# Side-chain changes in a minibinder against a TfoX/Sxy regulator

## Starting interface

The starting design was an 81-residue helical minibinder modelled against a TfoX/Sxy-family transcriptional regulator of competence genes from Paracoccaceae.

Target sequence: MATRPETADFLLECLDGAGVEIRLRRMFGEYCVYADDKVAALLCDDALFVKPVPEARAYLGSVTEAPPYDGAKPHFRLDPDTWEDRDRLGGLMRLLAQVLPAPKPRKPRTAKTRPQRTASSGPGGKPRRSR

Starting binder sequence: GESEEERTERRAKELEEIFEKFVKELREAGYSEEQIEQIASMFPYHNEPGAKEAMKKKVAKMSDKEFEENKENMKEMFKEQ

Folding the sequences together gives this model.
């Protein structure tokens, strides 16, 4: 079970210009999908699994529900052939970015000055794995 | 040395401990159990039957390098929350 990098690239292509910042983080052969700063979905087994919030169900209407992996909570499953409706997919991701709660931060983030600077919290100083 | 089964169990336990530390930190920061559930929904350890076994299957096939990279990515995701 895994998601191919080509599938992840296709998702990003389908969401290009969607009006929300999409970012992928690869983990354990799958991907976490962020809409702005919020985890909105997983890419698992080459399919998109969207958080099962009521607003997303109202937006999607009839949608397959399935766990993204064994033991996981069921999510709304969207297969890659459905991503070609870019207006629908982009609208969904914008909706998720708007309605999903941000985690309660230990320190405020500087959302207003978004560019390259990470002047959010106090000193980090932690070693980080280089890319 | 360590058997393949022992390595898989150790890897699964390492991820479980990372997840539990994350949940503990959220509680200490004042998050409700409901908020924690929403934040952690992409990593449903200990609240869903079979979640531990599913994770064992994923990590059993990884090289040491792959496992360490994925472990670090998980930690980085949690720091962003």
């Amino acid at each position: 079970m895994a998601t191919r990098p080509e599938t992840a690239d296709f998702l990003l292509e389908c969401l290009d210009g969607a009006g929300v910042e999409i970012r992928l983080r690869r983990m354990f052969g799958e991907y976490c999908v962020y809409a702005d700063d919020k985890v909105a979905a997983l890419l698992c087994d080459d399919a998109l699994f969207v958080k099962p919030v009521p607003e997303a169900r109202a937006y999607l209407g009839s949608v397959t529900e399935a766990p993204p992996y064994d033991g996981a909570k069921p999510h709304f499953r969207l297969d890659p052939d459905t991503w070609e409706d870019r207006d629908r997919l982009g609208g969904l991701m914008r909706l998720l970015a708007q309605v999903l709660p941000a985690p309660k931060p230990r320190k405020p983030r500087t959302a207003k000055t978004r560019p390259q600077r990470t002047a959010s919290s106090g000193p980090g100083g932690k070693p980080r794995r280089s890319r | 040395g360590e058997s393949e089964e022992e390595r898989t169990e150790r890897r699964a336990k390492e991820l479980e401990e990372i997840f539990e530390k994350f949940v503990k930190e959220l509680r200490e920061a004042g998050y409700s159990e409901e908020q924690i559930e929403q934040i952690a929904s992409m990593f449903p350890y200990h609240n869903e039957p079979g979640a531990k076994e599913a994770m064992k299957k994923k990590v059993a096939k990884m090289s040491d390098k792959e496992f360490e990279e994925n472990k670090e990515n998980m930690k980085e995701m949690f720091k962003e929350q």

Binder helix 4 lay along the target strand carrying Arg25 and Met27, and several binder side chains surrounded target Phe28. Helix 2 and its flanking loops reached target Lys51, the Tyr69 loop and the Pro101–Lys104 segment.

Nothing was measured in the lab: structures were predicted, and each effect was judged by a computed interface score. All mutations were in the binder. Each variant was compared with its parent, the best design up to then, which stayed in place unless a replacement is stated.

## Helix 4 and the central segment

Asn73Leu left predicted binding essentially unchanged. Asparagine had hydrogen-bonded to the backbone of target Arg26, whereas leucine only grazed that strand, suggesting that the bond was dispensable.

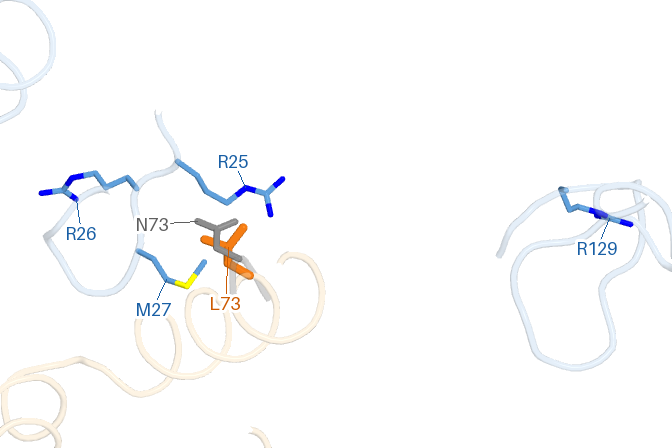
Asn73Leu near target Arg25, Arg26 and Met27, with the old side chain gray, the new one orange and target residues blue. Throughout, dashed lines are the polar contacts of just the one model drawn; the description keeps to bonds found in a majority of the models.

Glu48Val ranked about level with the parent. Both side chains rested against target Gly71, a contact that apparently needed no charge in this arrangement.

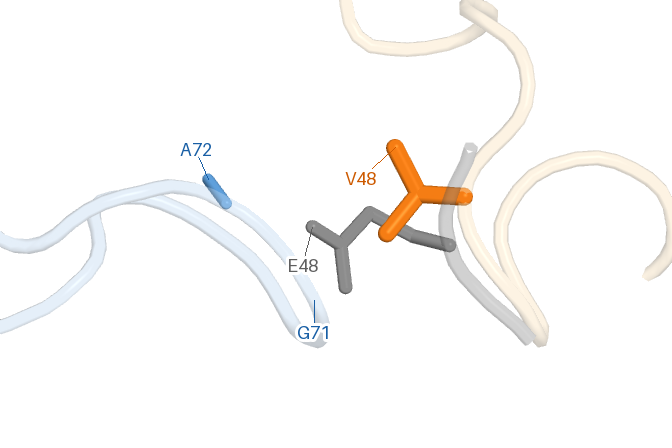
Glu48Val beside target Gly71 and Ala72, with the old binder laid onto the new pose.

Glu48Ile + Glu69Asp + Glu76Tyr came out behind in the prediction. Isoleucine kept the contact with target Gly71, binder position 69 stayed off the interface, and tyrosine settled against target Arg25. These contacts did not explain the decline.

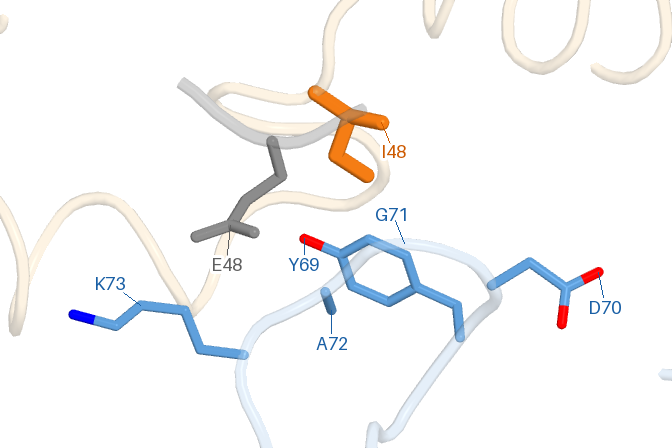
Glu48Ile beside the target loop from Tyr69 to Lys73.

Ile39Asn made no appreciable difference to the ranking. Isoleucine had leaned on target Pro103, while the polar asparagine merely brushed target Lys51, so that hydrophobic contact seemed to contribute little.

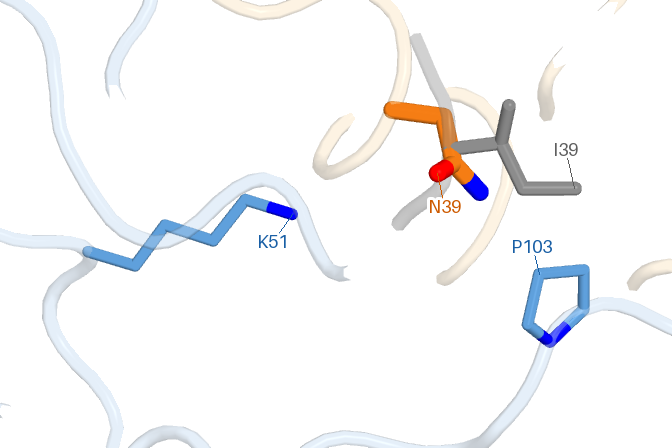
Ile39Asn with target Lys51 and Pro103.

His46Leu greatly improved predicted binding and became the parent. Histidine had made no consistent contact from this loop position, but leucine met target Phe28, plausibly a better match of nonpolar surfaces. The binder also repositioned, bringing its Glu34 against target Pro101 and letting its Gln38 side chain hydrogen-bond to target Lys51 and the Val39 backbone. The gain may therefore have extended beyond the leucine itself.

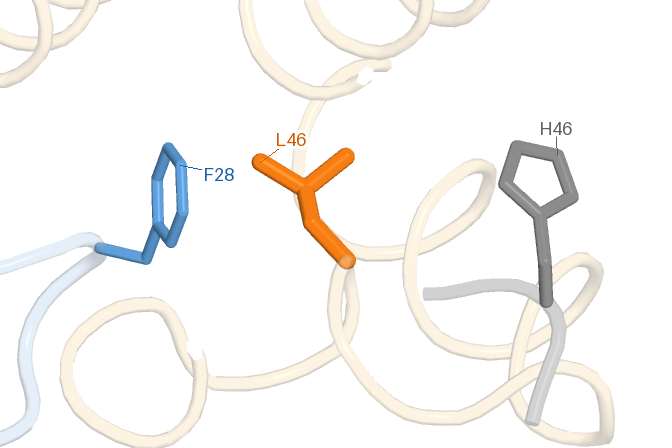
His46Leu beside target Phe28, with the old binder laid onto the new pose.

## The face toward target Arg25–Phe28

Met77Trp ranked far lower. Methionine had lain against target Arg25; tryptophan also reached target Met27 and hydrogen-bonded to target Tyr34. However, binder Glu34 and Gln38 lost their new contacts with target Pro101 and Val39, suggesting that the bulky ring disturbed the fit elsewhere.

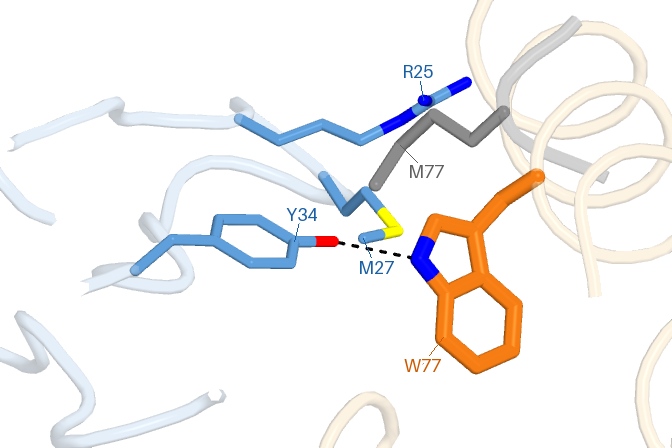
Met77Trp with target Arg25, Met27 and Tyr34.

Asn70Asp was much inferior by the score. Aspartate retained a hydrogen bond to the backbone of target Phe28 and added a salt bridge to target Arg26. The binder moved, though, and its Gln38 lost hydrogen bonds to target Val39 and Lys51. The new charge pair may have favored a poorer overall placement.

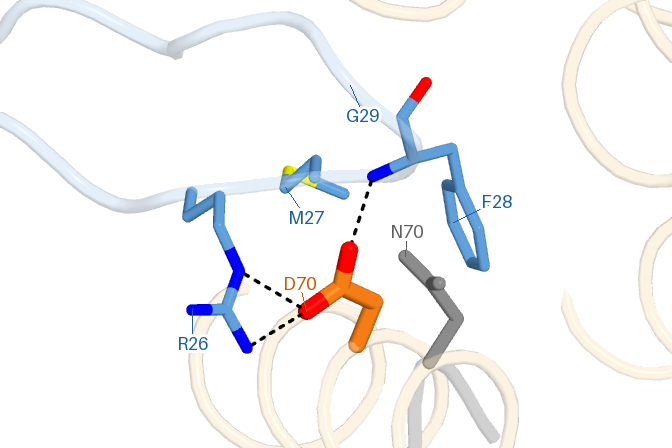
Asn70Asp beside target Arg26, Met27, Phe28 and Gly29.

## Helix 2 and the target Tyr69 loop

Glu48Lys sharply reduced predicted binding. In this parent, glutamate lay against target Tyr69 and Ala72 and hydrogen-bonded to the backbone of target Lys73. Lysine gave up these contacts, only skimming target Gly71 as the binder shifted. A positive charge was probably ill suited to the neighborhood of target Lys73.

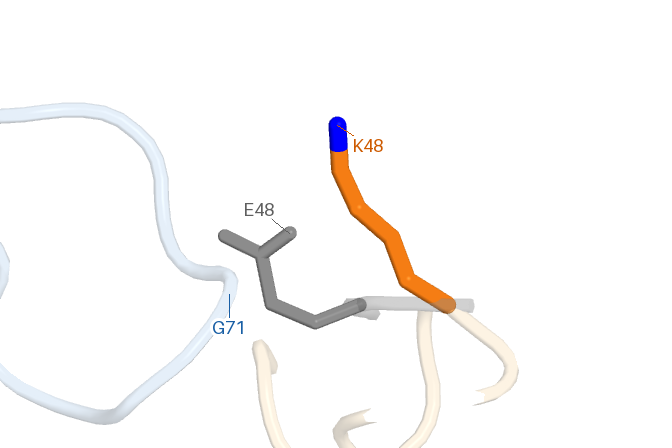
Glu48Lys near target Gly71, with the old binder laid onto the new pose.

Gly30Arg + Gly50Ser + Met62Ile fell far behind in the prediction. Arginine made no lasting contact, serine gained a hydrogen bond to the backbone of target Gly71, and isoleucine largely lost methionine's contact with target Phe28. Poorer packing or the loss of two flexible loop glycines could have been responsible.

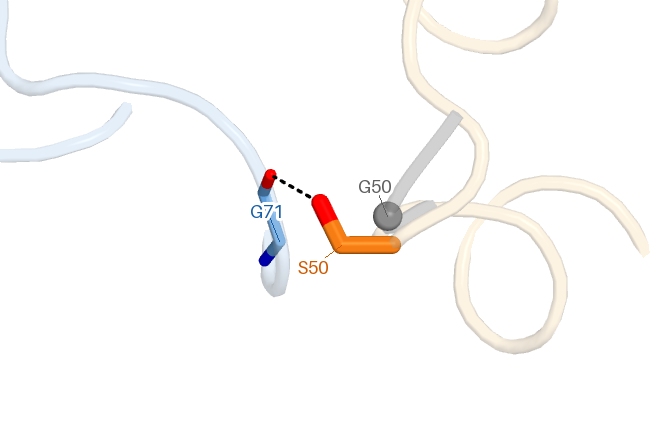
Gly50Ser beside target Gly71.

Glu34Asp + Ser41Thr + Tyr45Leu also ranked much lower. The shorter aspartate no longer reached target Pro101, and threonine lacked serine's hydrogen bond to target Lys51. Binder Tyr45 had spanned target Phe28 and Tyr69, whereas leucine scarcely reached the latter. The binder moved, and no single loss could be blamed.

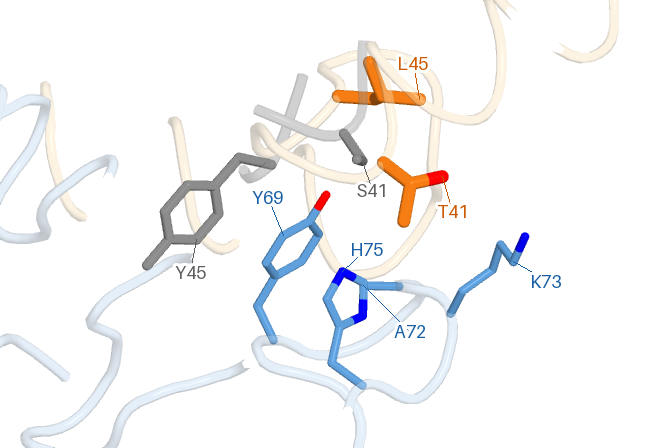
Ser41Thr + Tyr45Leu near target Tyr69, Ala72, Lys73 and His75, with the old binder laid onto the new pose.

Met42Ala came out ahead in the prediction and was adopted as the parent. Methionine had contacted target Tyr34, while alanine sat against target Cys32. Binder Gln38 gained packing with target Lys38 and Val39, and binder Glu48 formed a salt bridge to target Lys73. The smaller side chain may have let helix 2 seat more closely.

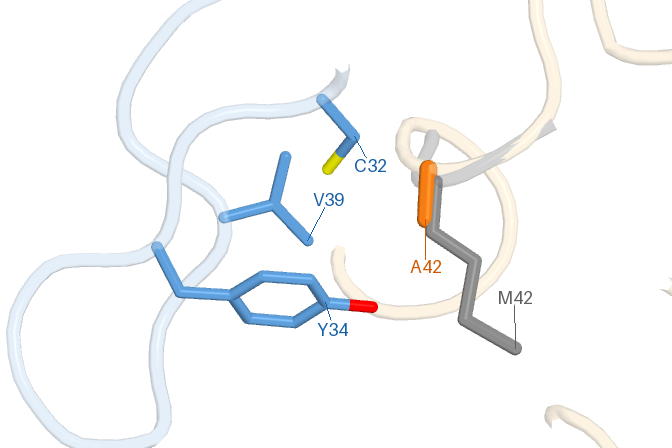
Met42Ala with target Cys32, Tyr34 and Val39.

Pro44Met left predicted binding about the same. Methionine kept proline's contacts with target Met27 and Tyr69, extended to target Glu30, Tyr31, Cys32 and Leu42, and formed a backbone hydrogen bond with target Tyr69. Binder Asn47 and Glu48 meanwhile lost polar contacts with the Tyr69 loop, perhaps offsetting the added packing.

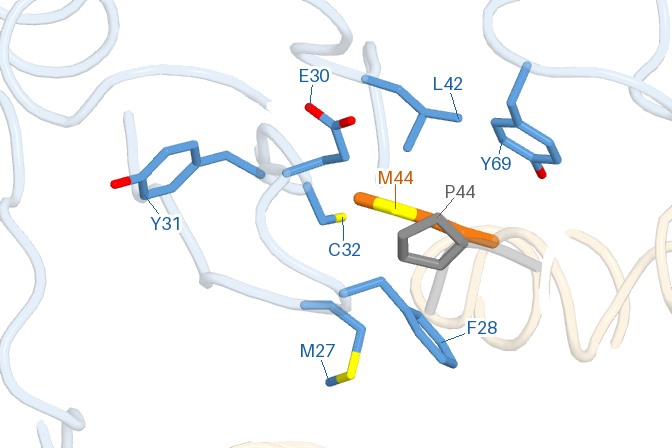
Pro44Met among target Met27, Glu30, Tyr31, Cys32, Leu42 and Tyr69.

Tyr31Val + Ser41Trp + Pro44Tyr was expected to hurt binding severely. Valine lost the contacts of binder Tyr31 with target Pro103–Pro105. Tryptophan spread across target Val39, Leu42, Lys51 and His75, and the new tyrosine met target Phe28 and Tyr69. The binder shifted and its Gln38 left target Val39, possibly because of the added bulk.

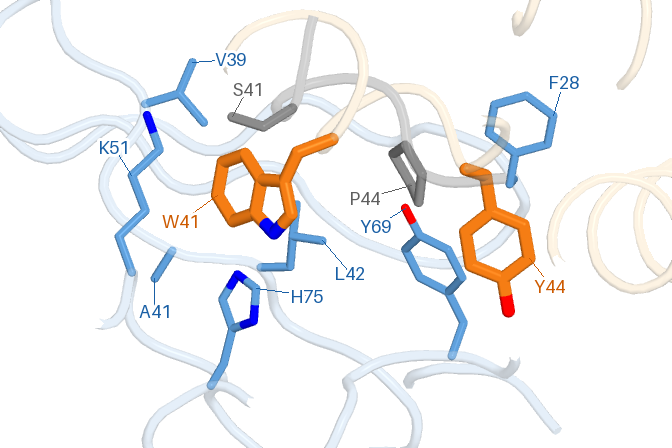
Ser41Trp + Pro44Tyr near target Phe28, Val39, Lys51, Tyr69 and His75, with the old binder laid onto the new pose.

Gln38Asn + Leu46Phe + Asn70Phe ranked below the parent. Asparagine preserved the hydrogen bond to the backbone of target Val39. Both phenylalanines contacted target Met27 and Phe28, but binder position 70 lost its hydrogen bond and binder Leu15 parted from target Phe28. Two more rings may have crowded this patch.

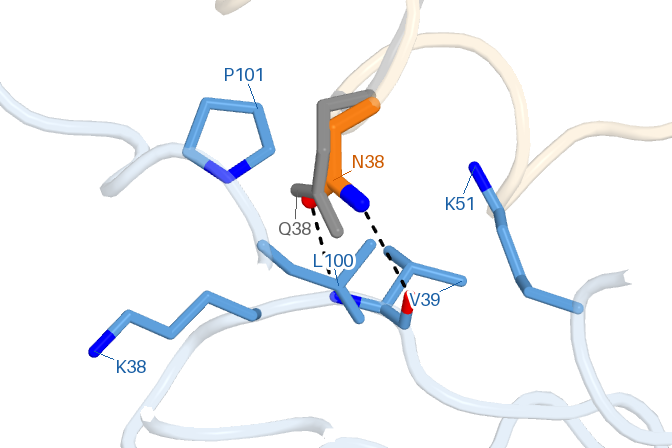
Gln38Asn with target Lys38, Val39, Lys51 and Pro101.

Ala54Asn caused a large drop in predicted binding. Alanine in helix 3 had rested against target Asp70, and asparagine hydrogen-bonded to that residue's backbone. Binder Asn47 and Glu48 lost their bonds to target Tyr69 and Lys73, respectively, suggesting that the larger polar group unsettled the neighboring loop.

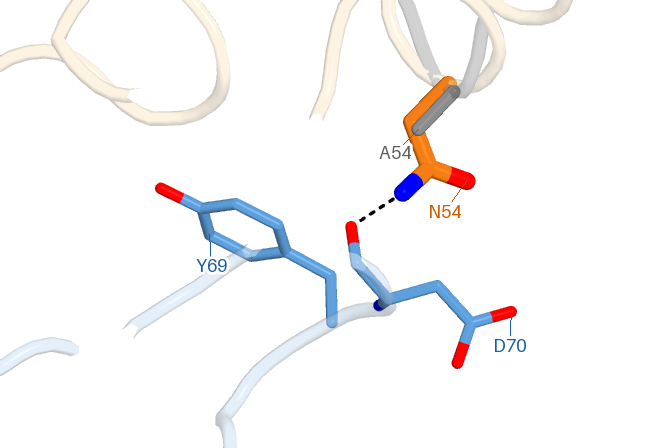
Ala54Asn beside target Tyr69 and Asp70.

Gln38Asn + Pro44Met + Glu48Asp was superior by the score and replaced the parent. Asparagine held the bond to target Val39, and methionine again made broad contact around target Met27 and Cys32. Aspartate hydrogen-bonded to target Tyr69, giving up glutamate's links to target Lys73. Since Pro44Met alone had been neutral, the shorter acid may have complemented it, but neither Glu48Asp nor Gln38Asn was tested alone.

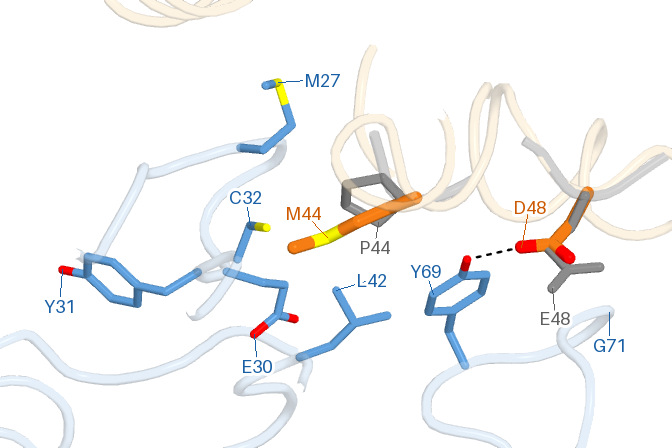
Pro44Met + Glu48Asp with target Met27, Cys32, Leu42, Tyr69 and Gly71.

## The edge facing target Pro101–Arg106

Ile39Leu neither raised nor lowered the ranking appreciably. Leucine left target Pro103 and lay only loosely near target Asp37 and Val39. As with the earlier asparagine, losing isoleucine's contact appeared to cost little.

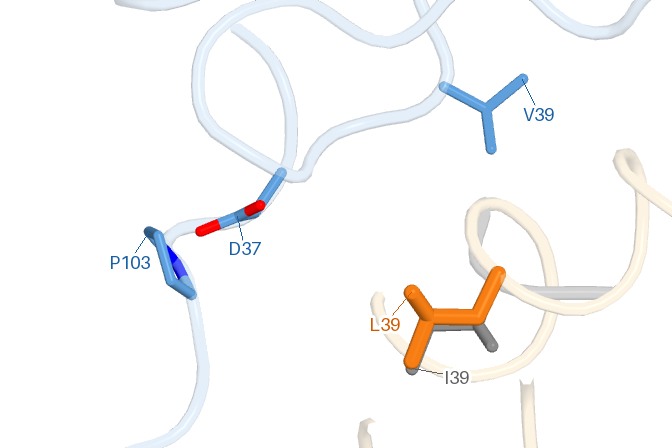
Ile39Leu with target Asp37, Val39 and Pro103.

With Ala29Val + Tyr31His + Glu34Gln, predicted binding was strongly reduced. Valine reached target Arg106, but histidine contacted only target Lys104 where tyrosine had covered Pro103–Pro105. Glutamine lost the contact with target Pro101, and the binder moved, detaching its Asn38 from target Val39. A weaker hold on the proline-rich segment was a plausible cause.

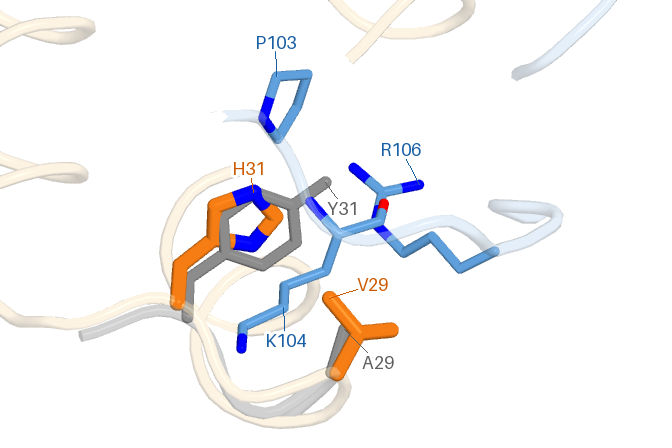
Ala29Val + Tyr31His near target Pro103, Lys104 and Arg106, with the old binder laid onto the new pose.

Ala29Glu + Asn38Ser + Asn73Met came out behind its parent. Glutamate made only glancing contact with target Lys104 and Arg106, and methionine lost the hydrogen bond to target Arg26. Serine bonded to the backbone of target Pro101 but abandoned target Val39. Because Asn73Leu had been tolerated, the change at binder position 38 was a likelier cause, though unproven.

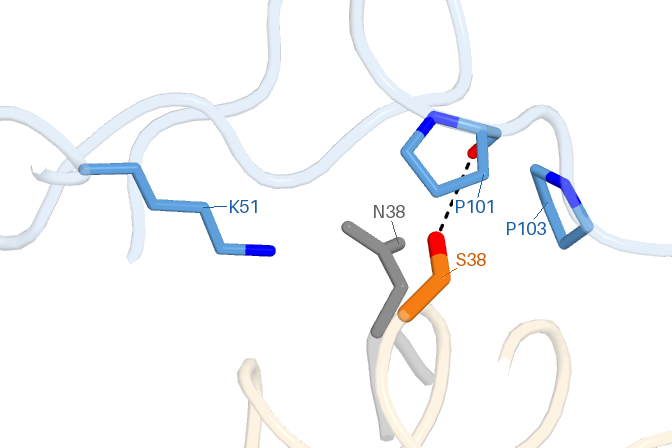
Asn38Ser near target Lys51, Pro101 and Pro103, with the old binder laid onto the new pose.

## Interface preferences

The best design carried Gln38Asn + Met42Ala + Pro44Met + His46Leu + Glu48Asp. It ranked far above the starting design, and its interface was predicted with confidence.

Final binder sequence: GESEEERTERRAKELEEIFEKFVKELREAGYSEEQIENIASAFMYLNDPGAKEAMKKKVAKMSDKEFEENKENMKEMFKEQ

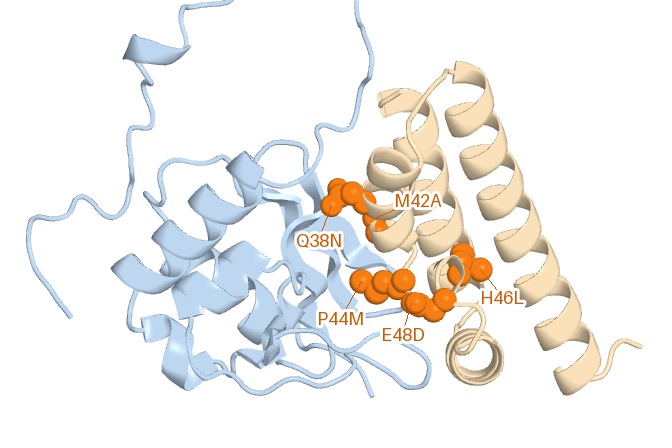
The whole final complex, with the target pale blue, the binder pale orange and side chains that differ from the start as orange spheres.

The predictions favored nonpolar cover for target Phe28, supplied by binder Leu46 together with Leu15, Tyr45, Met55 and Met62. They also favored a small residue at binder position 42, against target Cys32. Both preferences had support from single mutations.

Evidence for the remaining contacts was less direct. The favored arrangement paired methionine at binder position 44 with aspartate at 48, both engaging target Tyr69. An amide at binder position 38 bonded to the backbone of target Val39, while binder Tyr31 and Glu34 lay along the proline-rich segment. Binder positions 39 and 73 tolerated the single substitutions tried.

In the binder, the predictions argued against lysine at 48, asparagine in place of Ala54, aspartate in place of Asn70 and tryptophan in place of Met77. The last three each added a polar contact yet ranked far lower, so a new bond was best judged by whether the contacts along helix 2 and the following loop survived it.